# Nanobody design review: a cytoplasmic protein from Chloroflexota

The target is a cytoplasmic protein from an unclassified Chloroflexota bacterium, and the sequence used may be just one domain of it. The site spans several β-strands, a neighbouring loop and the C-terminal end of the chain. The binder is a nanobody of 117 residues. Nothing here was measured experimentally: structures and binding effects are computational predictions.

Target sequence: MSLGVCTIQLRLPENHSLKDKRKVLKSVIARVRNKYNVAIAELDDQDLWQLATLGVACLSNDAQQVDKVLSKVVDFIAESRLDAEILDYHIEIMPFP

Starting nanobody: EVQLVESGGGLVQPGGSLRLSCAASGGTSSLDVTGWFRQAPGKEREFVAAIISVFGITAYADSVKGRFTISADNSKNTAYLQMNSLKPEDTAVYYCAKKRGGRVDDWGQGTLVTVSS

Co-folded model of the target and the binder:
């Protein structure tokens, strides 16, 4: 099995509280989960309301498919009309277990 | 650095249960893969179970599926291996490990599990 892990750093420019941050992140997470067969979670609980890090994981026997799915998730988030802007992302693919 | 301490090993009768714990301290990441491996005398170390707790992703060796359950408590930096329906062939030293970037970087010292009448 190949495991892909994508870390995505987000800017949340309209957020002025932790409540606003959590609302936006829950929406992003829910939309990704509904469209792609991936695991997704917030990785860091930072004090900065306008910054967040998401982790996305995908498992498959086909490493090229793993990369393709994770790239589509990045594009989906980038093209969404959510109050979230991608600052950077990184994809790493490794054997699993 | 990361330190891993296993506990919970012991002597148990066939059909019995044990719960192993792996407490981690030091520089850990939520993306770390935490795993259990075992080594019986005269055999190579073999994979038992793994978890990536932030994603709820688990994997098991075929020999333990349905009998063993891996879990984690992130607030305690601790992973667990619940071993049910133990068999004599489960007798081994059980090691906890943390894996980064596709290779095992850190090992515990091991805890002995003996399954015997």
């Amino acid at each position: 099995m190949s495991l892909g892990v994508c870390t995505i750093q987000l800017r949340l420019p309209e957020n002025h509280s932790l409540k606003d941050k959590r609302k936006v992140l829950k929406s992003v997470i829910a939309r990704v989960r509904n469209k792609y067969n991936v695991a997704i979670a917030e990785l860091d609980d930072q004090d900065l309301w306008q910054l967040a890090t998401l982790g996305v994981a995908c498992l498959s026997n086909d490493a090229q498919q793993v990369d393709k799915v994770l790239s589509k998730v990045v594009d989906f988030i980038a093209e969404s009309r959510l109050d979230a802007e991608i600052l950077d992302y990184h994809i790493e693919i490794m054997p699993f277990p | 650095e990361v330190q891993l301490v296993e506990s919970g090993g012991g002597l148990v009768q066939p059909g019995g249960s044990l719960r192993l714990s792996c407490a981690a301290s030091g520089g850990t990441s939520s993306l770390d893969v935490t795993g259990w491996f075992r080594q019986a005398p005269g055999k190579e170390r073999e994979f038992v179970a793994a978890i990536i707790s932030v994603f709820g992703i688990t994997a098991y060796a075929d020999s333990v599926k349905g009998r063993f359950t891996i879990s984690a408590d992130n607030s305690k930096n601790t992973a667990y291996l619940q071993m049910n329906s133990l068999k004599p062939e489960d007798t081994a030293v059980y090691y906890c490990a943390k894996k980064r970037g596709g290779r095992v970087d850190d090992w515990g010292q091991g805890t002995l599990v003996t399954v015997s009448s």

Residues are numbered sequentially along each chain, not by an antibody scheme. Each candidate carries mutations in the nanobody and is compared with the parent sequence, the best design up to that point.

## The strands and the edges of the site

The first candidate, Phe55Tyr in CDR2, is predicted to bind far more weakly. In the parent sequence, the phenyl ring lies against the target's Ala39, Gly55, Val56 and Ala57. The tyrosine version yields no reliable binding arrangement. A plausible inference is that this nonpolar patch has neither room nor a hydrogen-bonding partner for the added hydroxyl.

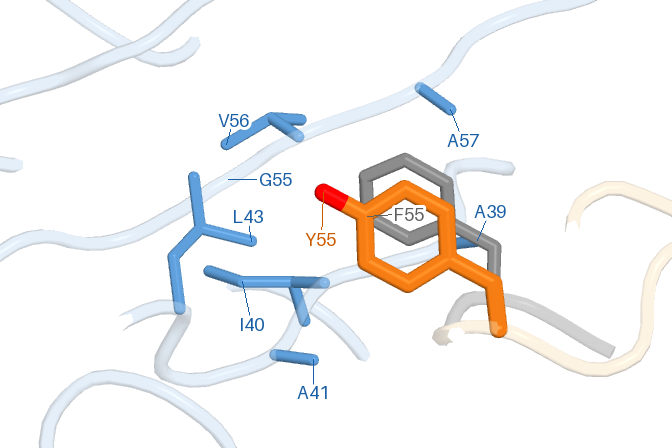
Phe55Tyr laid onto the parent pose near target Ala39, Gly55, Val56 and Ala57, with the old side chain gray, the new one orange and target residues blue. Dashes in these pictures mark polar contacts in a single prediction; the description keeps to bonds found in a majority of the models.

Ala50Tyr, also in CDR2, brings a large predicted loss. The alanine's methyl group rests against the target's Phe96, whereas the mutant cannot be placed with confidence. Tyrosine probably takes up space that the target's own ring needs.

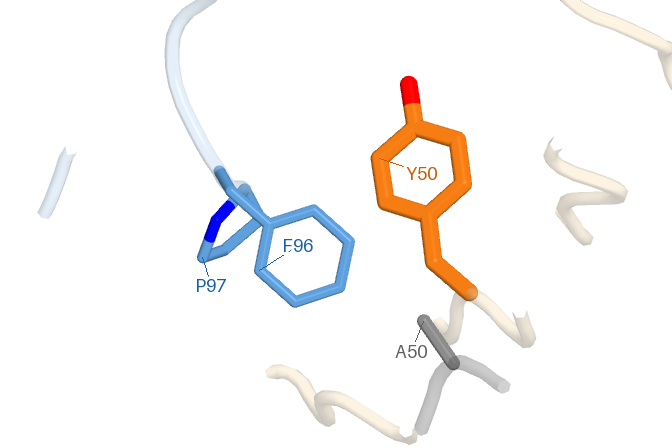
Ala50Tyr beside target Phe96 and Pro97.

Pairing Ser30Thr in CDR1 with Gly102Thr in CDR3 ranks far worse. The original residues are peripheral: Ser30 grazes the target's Leu43, and Gly102 brushes its Met94 and Pro95. Such light contacts do not explain why the modelled complex becomes uncertain, and either mutation could be responsible.

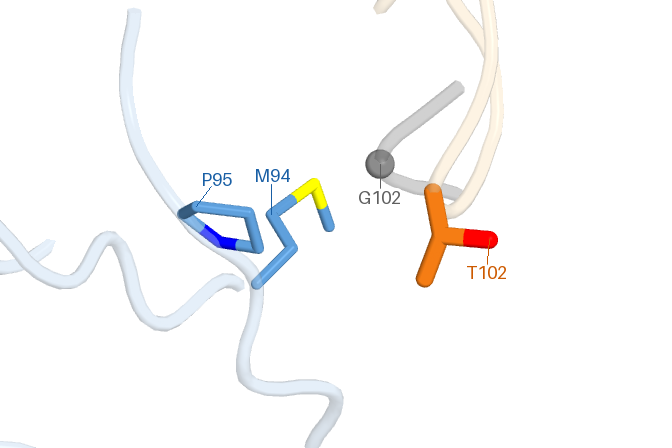
Gly102Thr laid onto the parent pose, next to target Met94 and Pro95.

The candidate combining Thr58Ala in CDR2 with Gly102Asp is also predicted to bind much more weakly, with no dependable pose. Thr58 only skims the target's Phe96 in the parent sequence. Both replacements of Gly102 accompany large losses, so its small size or backbone flexibility may matter, but neither is tested alone.

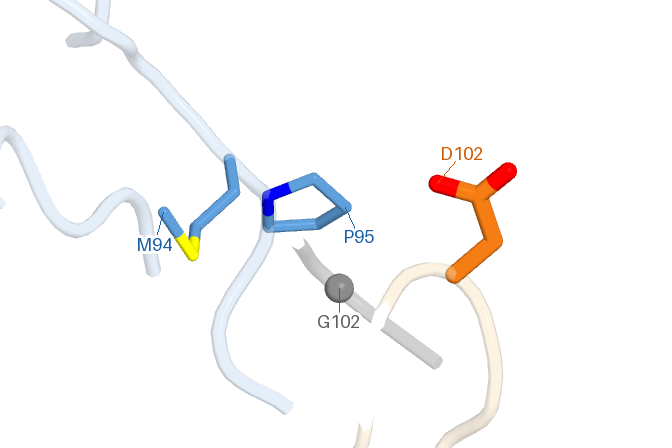
Gly102Asp near target Met94 and Pro95.

## The nonpolar contacts of CDR2

Phe55Arg produces a large predicted loss. It puts a long, charged side chain where the ring covered the target's Ala39 and Gly55 through Ala57, and no convincing complex emerges. Burying a charge without a partner is costly, which may compound the loss of the ring's fit.

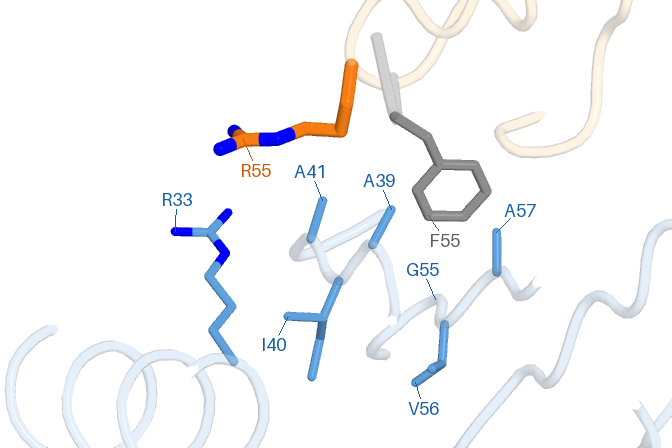
Phe55Arg laid onto the parent pose, with target Arg33, Ala39, Gly55, Val56 and Ala57.

With Ile57Thr in CDR2, the design ranks far worse. The isoleucine is one of the nanobody side chains surrounding the target's Phe96, and with threonine the placement is unreliable. Threonine keeps the β-branch but is shorter and polar, suggesting that this contact depends on a well-fitted hydrocarbon surface.

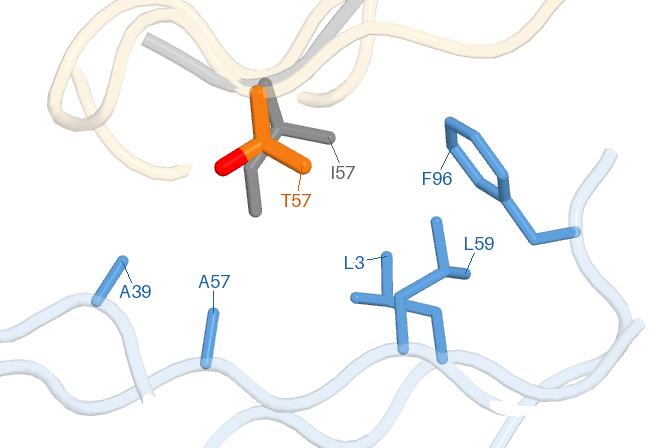
Ile57Thr among target Leu3, Ala39, Ala57, Leu59 and Phe96.

Leu31Tyr in CDR1 together with Phe55Ala is predicted to weaken binding greatly. Leu31 normally sits against the target's Val5 and Leu43, so the pair enlarges one nonpolar contact while stripping the ring from another. No trustworthy pose results. Losing Phe55 could be enough, leaving the effect of Tyr31 unknown.

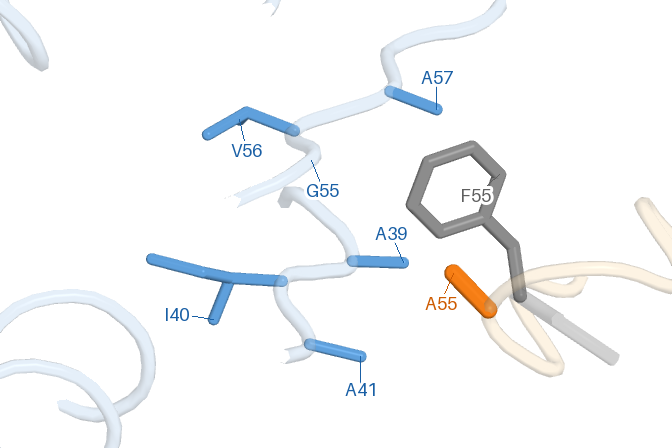
Phe55Ala facing target Ala39, Gly55, Val56 and Ala57.

## CDR1 and neighbouring CDR2 positions

Ser30Asp with Val33Ile, both in CDR1, is predicted to bind more tightly, and this candidate becomes the parent sequence. Where Ser30 only grazed the target's Leu43, Asp30 forms a hydrogen bond to the backbone of its Asp44. This also brings two negative charges close together, a possible cost. Ile33 keeps the contact that valine made with the target's Phe96, and its extra carbon may fill the space better. The gain belongs to the pair, since neither mutation is made separately.

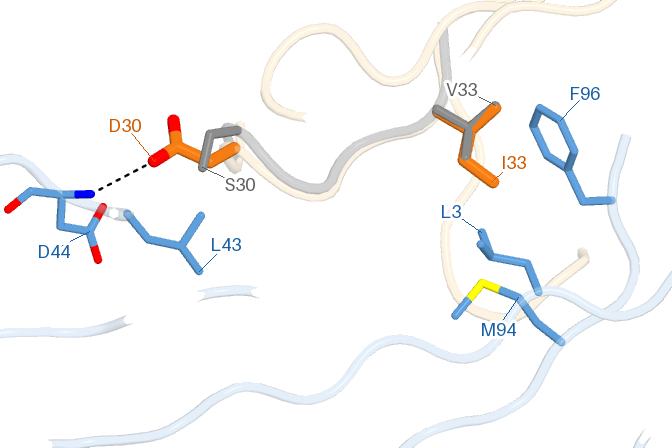
Val33Ile and Ser30Asp with target Leu3, Leu43, Asp44, Met94 and Phe96.

The next candidate, Ile33Thr with Ile52Ser in CDR2, shows a large predicted loss. Both isoleucines touch the target's Phe96, and Ile52 also reaches its Leu3. With smaller, hydroxyl-bearing residues in their place, the complex is poorly defined. Thinning the nonpolar lining around the ring is a likely cause, though each mutation's share is unknown.

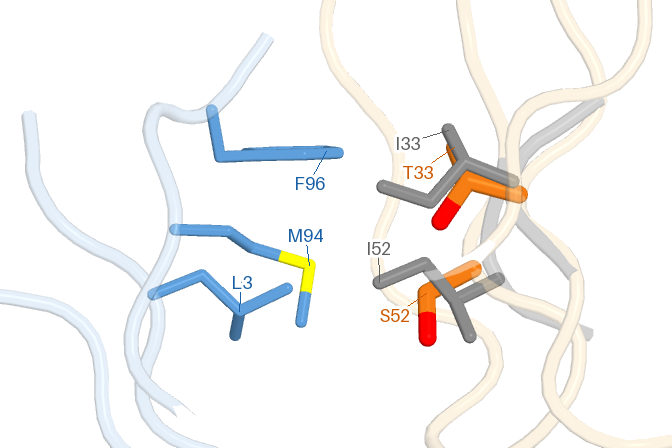
Ile33Thr and Ile52Ser laid onto the parent pose, near target Leu3, Met94 and Phe96.

Phe55Tyr, now on the parent sequence carrying Asp30 and Ile33, again ranks far worse. Here the phenylalanine touches the target's Val5 as well as Ala39, Gly55, Val56 and Ala57. Tyrosine once more leaves the pose uncertain, so the CDR1 changes do not appear to make the hydroxyl any easier to accommodate.

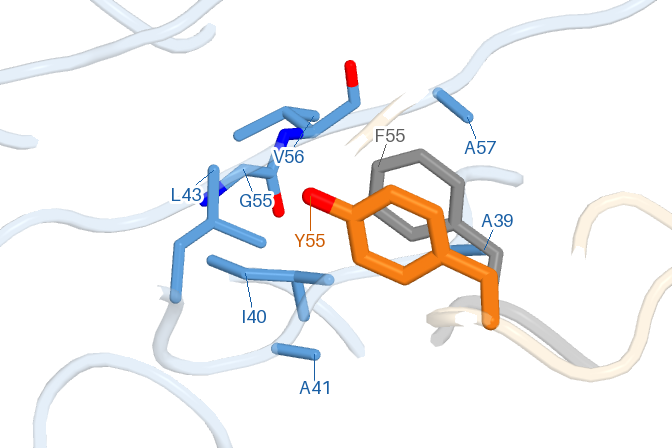
Phe55Tyr laid onto the parent pose, with target Ala39, Leu43, Gly55, Val56 and Ala57.

## Around the target's C-terminal residues

Lys99Arg in CDR3 gives a predicted gain and is carried forward into the parent sequence. Lysine donates a hydrogen bond to the backbone of the target's Pro97, while arginine bonds to the backbone of Pro95 instead. The positive charge is retained. Arginine's longer reach and flat guanidinium group, with its several donors, may offer better geometry for holding this end of the target.

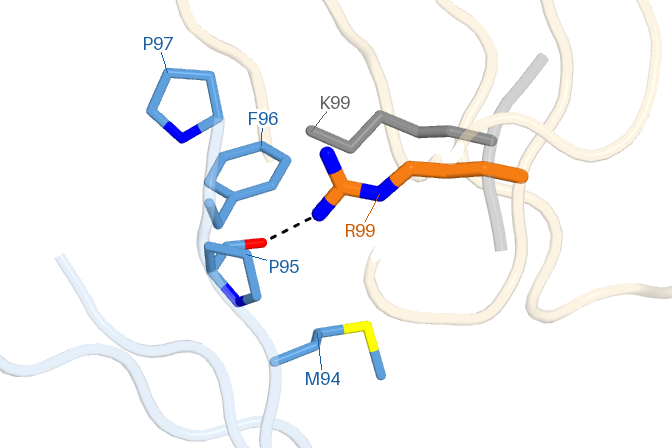
Lys99Arg alongside target Met94, Pro95, Phe96 and Pro97.

Ile57Trp plus Ala59Thr, both in CDR2, is predicted to bind far more weakly. In the parent sequence, both positions contact the target's Phe96, and Ala59 also meets its Pro97. The mutant has no well-supported pose. Both side chains grow, so crowding is a reasonable inference, without singling out either.

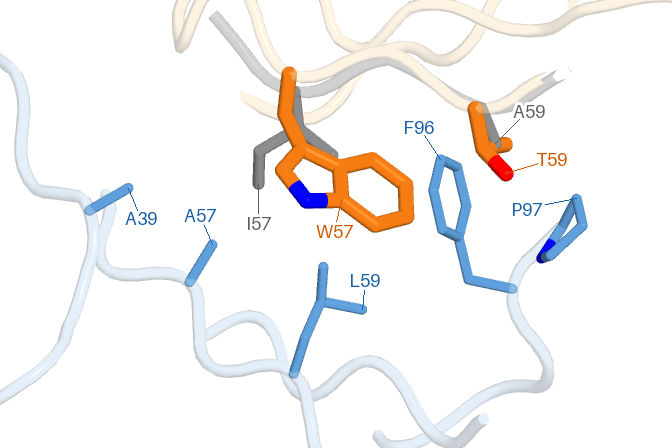
Ile57Trp and Ala59Thr laid onto the parent pose, with target Ala39, Ala57, Leu59, Phe96 and Pro97.

A large predicted loss follows Ala59Ile with Arg99Tyr. The nanobody's Ile59 touches the target's Leu59 and Phe96 but gives up alanine's contact with Pro97. Tyr99 leans on Phe96 in place of arginine's hydrogen bond to Pro95. Elsewhere, nanobody Phe55 picks up target Ile40, but Asp30 loses its bond to Asp44 and Ile57 leaves Phe96. The new nonpolar contacts seem a poor exchange for those lost.

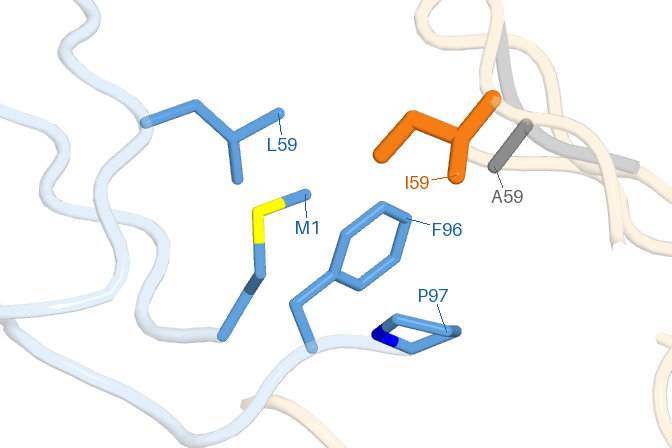
Ala59Ile near target Met1, Leu59, Phe96 and Pro97.

Thr58Pro ranks far worse than the parent sequence. Either residue makes only glancing contact with the target's Phe96, and the differences appear nearby: nanobody Ile57 loses Phe96, while Phe55 trades the target's Gly55 for Ile40. Proline restricts the backbone and removes an amide hydrogen, so it may distort the segment that positions these side chains.

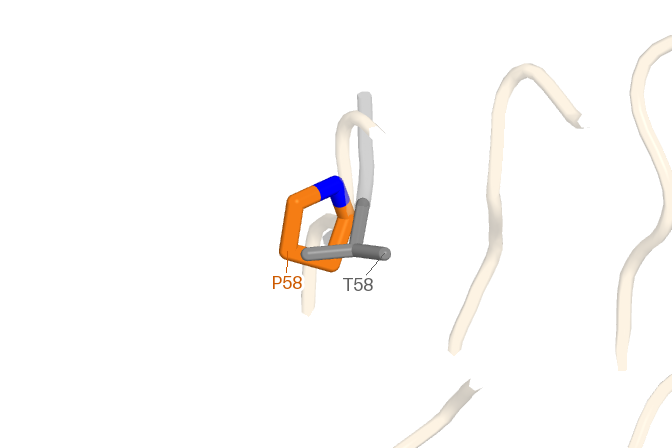
Thr58Pro, with no target residue close enough to be drawn.

On its own, Ala59Leu is predicted to bind much more weakly. The nanobody adopts a different pose, with the leucine against the target's Ala39 and Ala57 rather than Phe96 and Pro97. This suggests that the original arrangement has little room for more than a methyl group at this position.

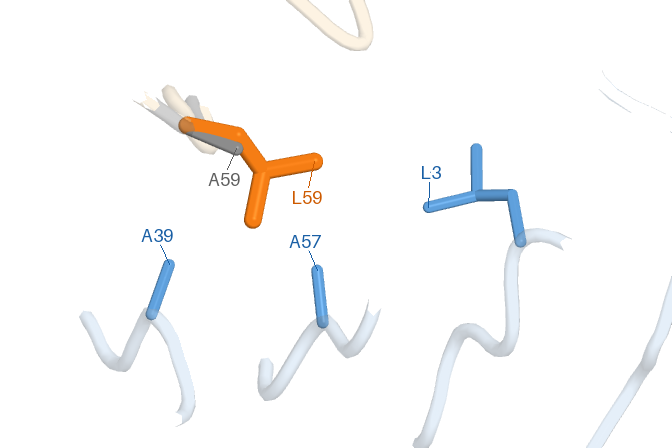
Ala59Leu near target Leu3, Ala39 and Ala57, with the old binder laid onto the new pose.

## Across the strands to the Asp44 loop

For Phe55Trp, the predicted loss is large. Tryptophan preserves aromatic character at the patch formed by the target's Ala39, Gly55, Val56 and Ala57, yet no reliable complex is obtained. Taken with tyrosine and arginine, this suggests that the patch selects for phenylalanine's particular size and shape as well as its lack of polarity.

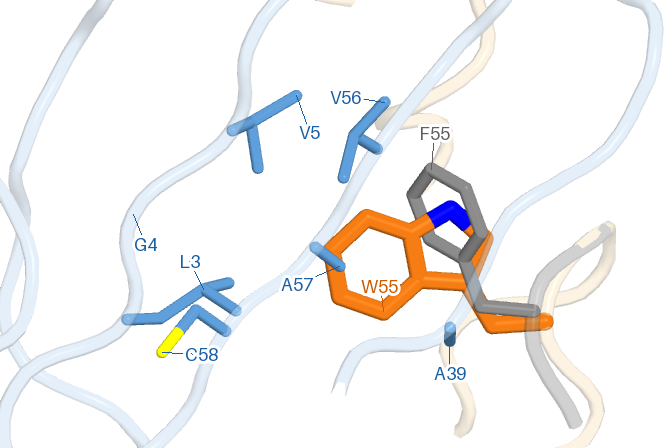
Phe55Trp laid onto the parent pose, with target Leu3, Gly4, Val5, Ala39, Val56 and Ala57.

The Ala59Phe candidate ranks far worse. The pose shifts, and the new ring lies on the target's Leu3, Ala39, Ala57, Cys58 and Leu59, away from Phe96 and Pro97. Nanobody Ile33 gains target Leu3 and Met94, and framework Phe37 meets Phe96. However, Leu31 loses the target's Leu43, and Asp30 parts from Asp44, giving up the hydrogen bond along with the charge repulsion. As with leucine, added bulk appears to displace the nanobody, despite the broader contact made by the new side chain.

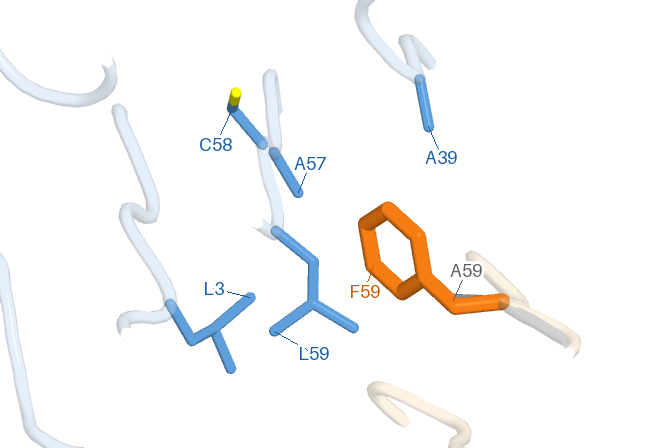
Ala59Phe with target Leu3, Ala39, Ala57, Cys58 and Leu59, the old binder laid onto the new pose.

Asp30Trp is predicted to bind more weakly, though the loss is not a large one. Tryptophan rests on the target's Leu43 in place of the hydrogen bond to Asp44, and nanobody Phe55 gains a contact with target Ile40. Because the like-charge pairing also disappears, the result suggests that the backbone bond is worth more than the added packing and relief from repulsion.

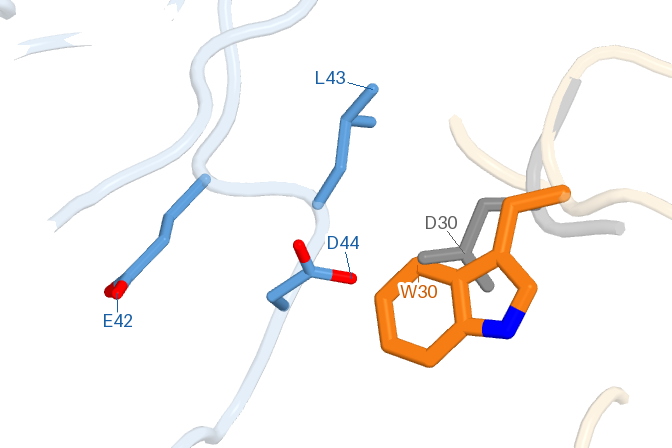
Asp30Trp beside target Glu42, Leu43 and Asp44.

Combining Asp30Pro with Phe55Met brings a large predicted loss, and the binding arrangement becomes uncertain. Proline cannot reproduce aspartate's side-chain bond to the target's Asp44, and flexible methionine lacks the flat ring that covered its Ala39 and Gly55 through Ala57. Either change could account for the outcome.

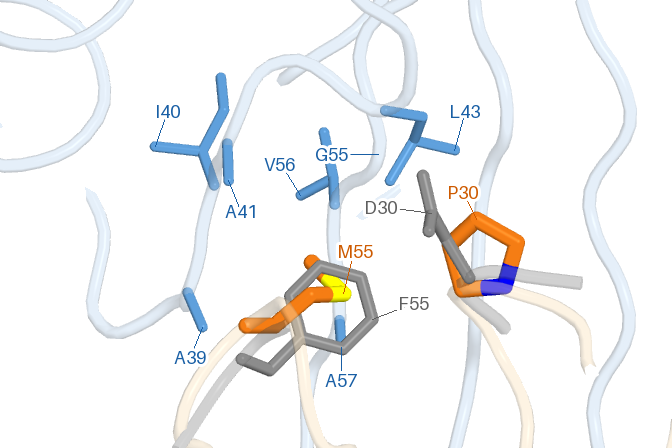
Phe55Met and Asp30Pro with target Ala39, Leu43, Gly55, Val56 and Ala57.

## What the predictions favor at this site

The best design carries Ser30Asp, Val33Ile and Lys99Arg. It ranks far better than the starting nanobody, and its interface is modelled with confidence.

Final nanobody: EVQLVESGGGLVQPGGSLRLSCAASGGTSDLDITGWFRQAPGKEREFVAAIISVFGITAYADSVKGRFTISADNSKNTAYLQMNSLKPEDTAVYYCAKRRGGRVDDWGQGTLVTVSS

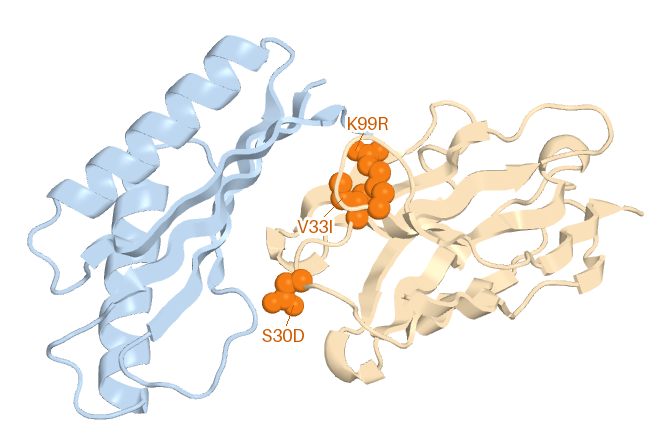
The final complex, with the target pale blue, the nanobody pale orange and side chains that differ from the start shown as orange spheres.

The predictions favor a closely fitted nonpolar core. On the nanobody, that means phenylalanine at position 55, over the target's Ala39 and Gly55 through Ala57. Around the target's Phe96, it means isoleucines at 33, 52 and 57 and alanines at 50 and 59, although the evidence for 33 and 52 comes only from paired mutations. Nanobody Leu31 and Val54 cover target Leu43, and framework Phe47 meets Pro97, but none of these is tested in isolation.

At the edges, the predictions favor side chains that hydrogen-bond to the target's backbone: nanobody Asp30 to Asp44, despite the shared charge, and Arg99 to Pro95. They argue against replacing the nanobody's Phe55, enlarging Ala50 or Ala59, putting small polar residues in the lining around target Phe96, or introducing proline at nanobody position 58. With less certainty, they also favor keeping Gly102 in CDR3.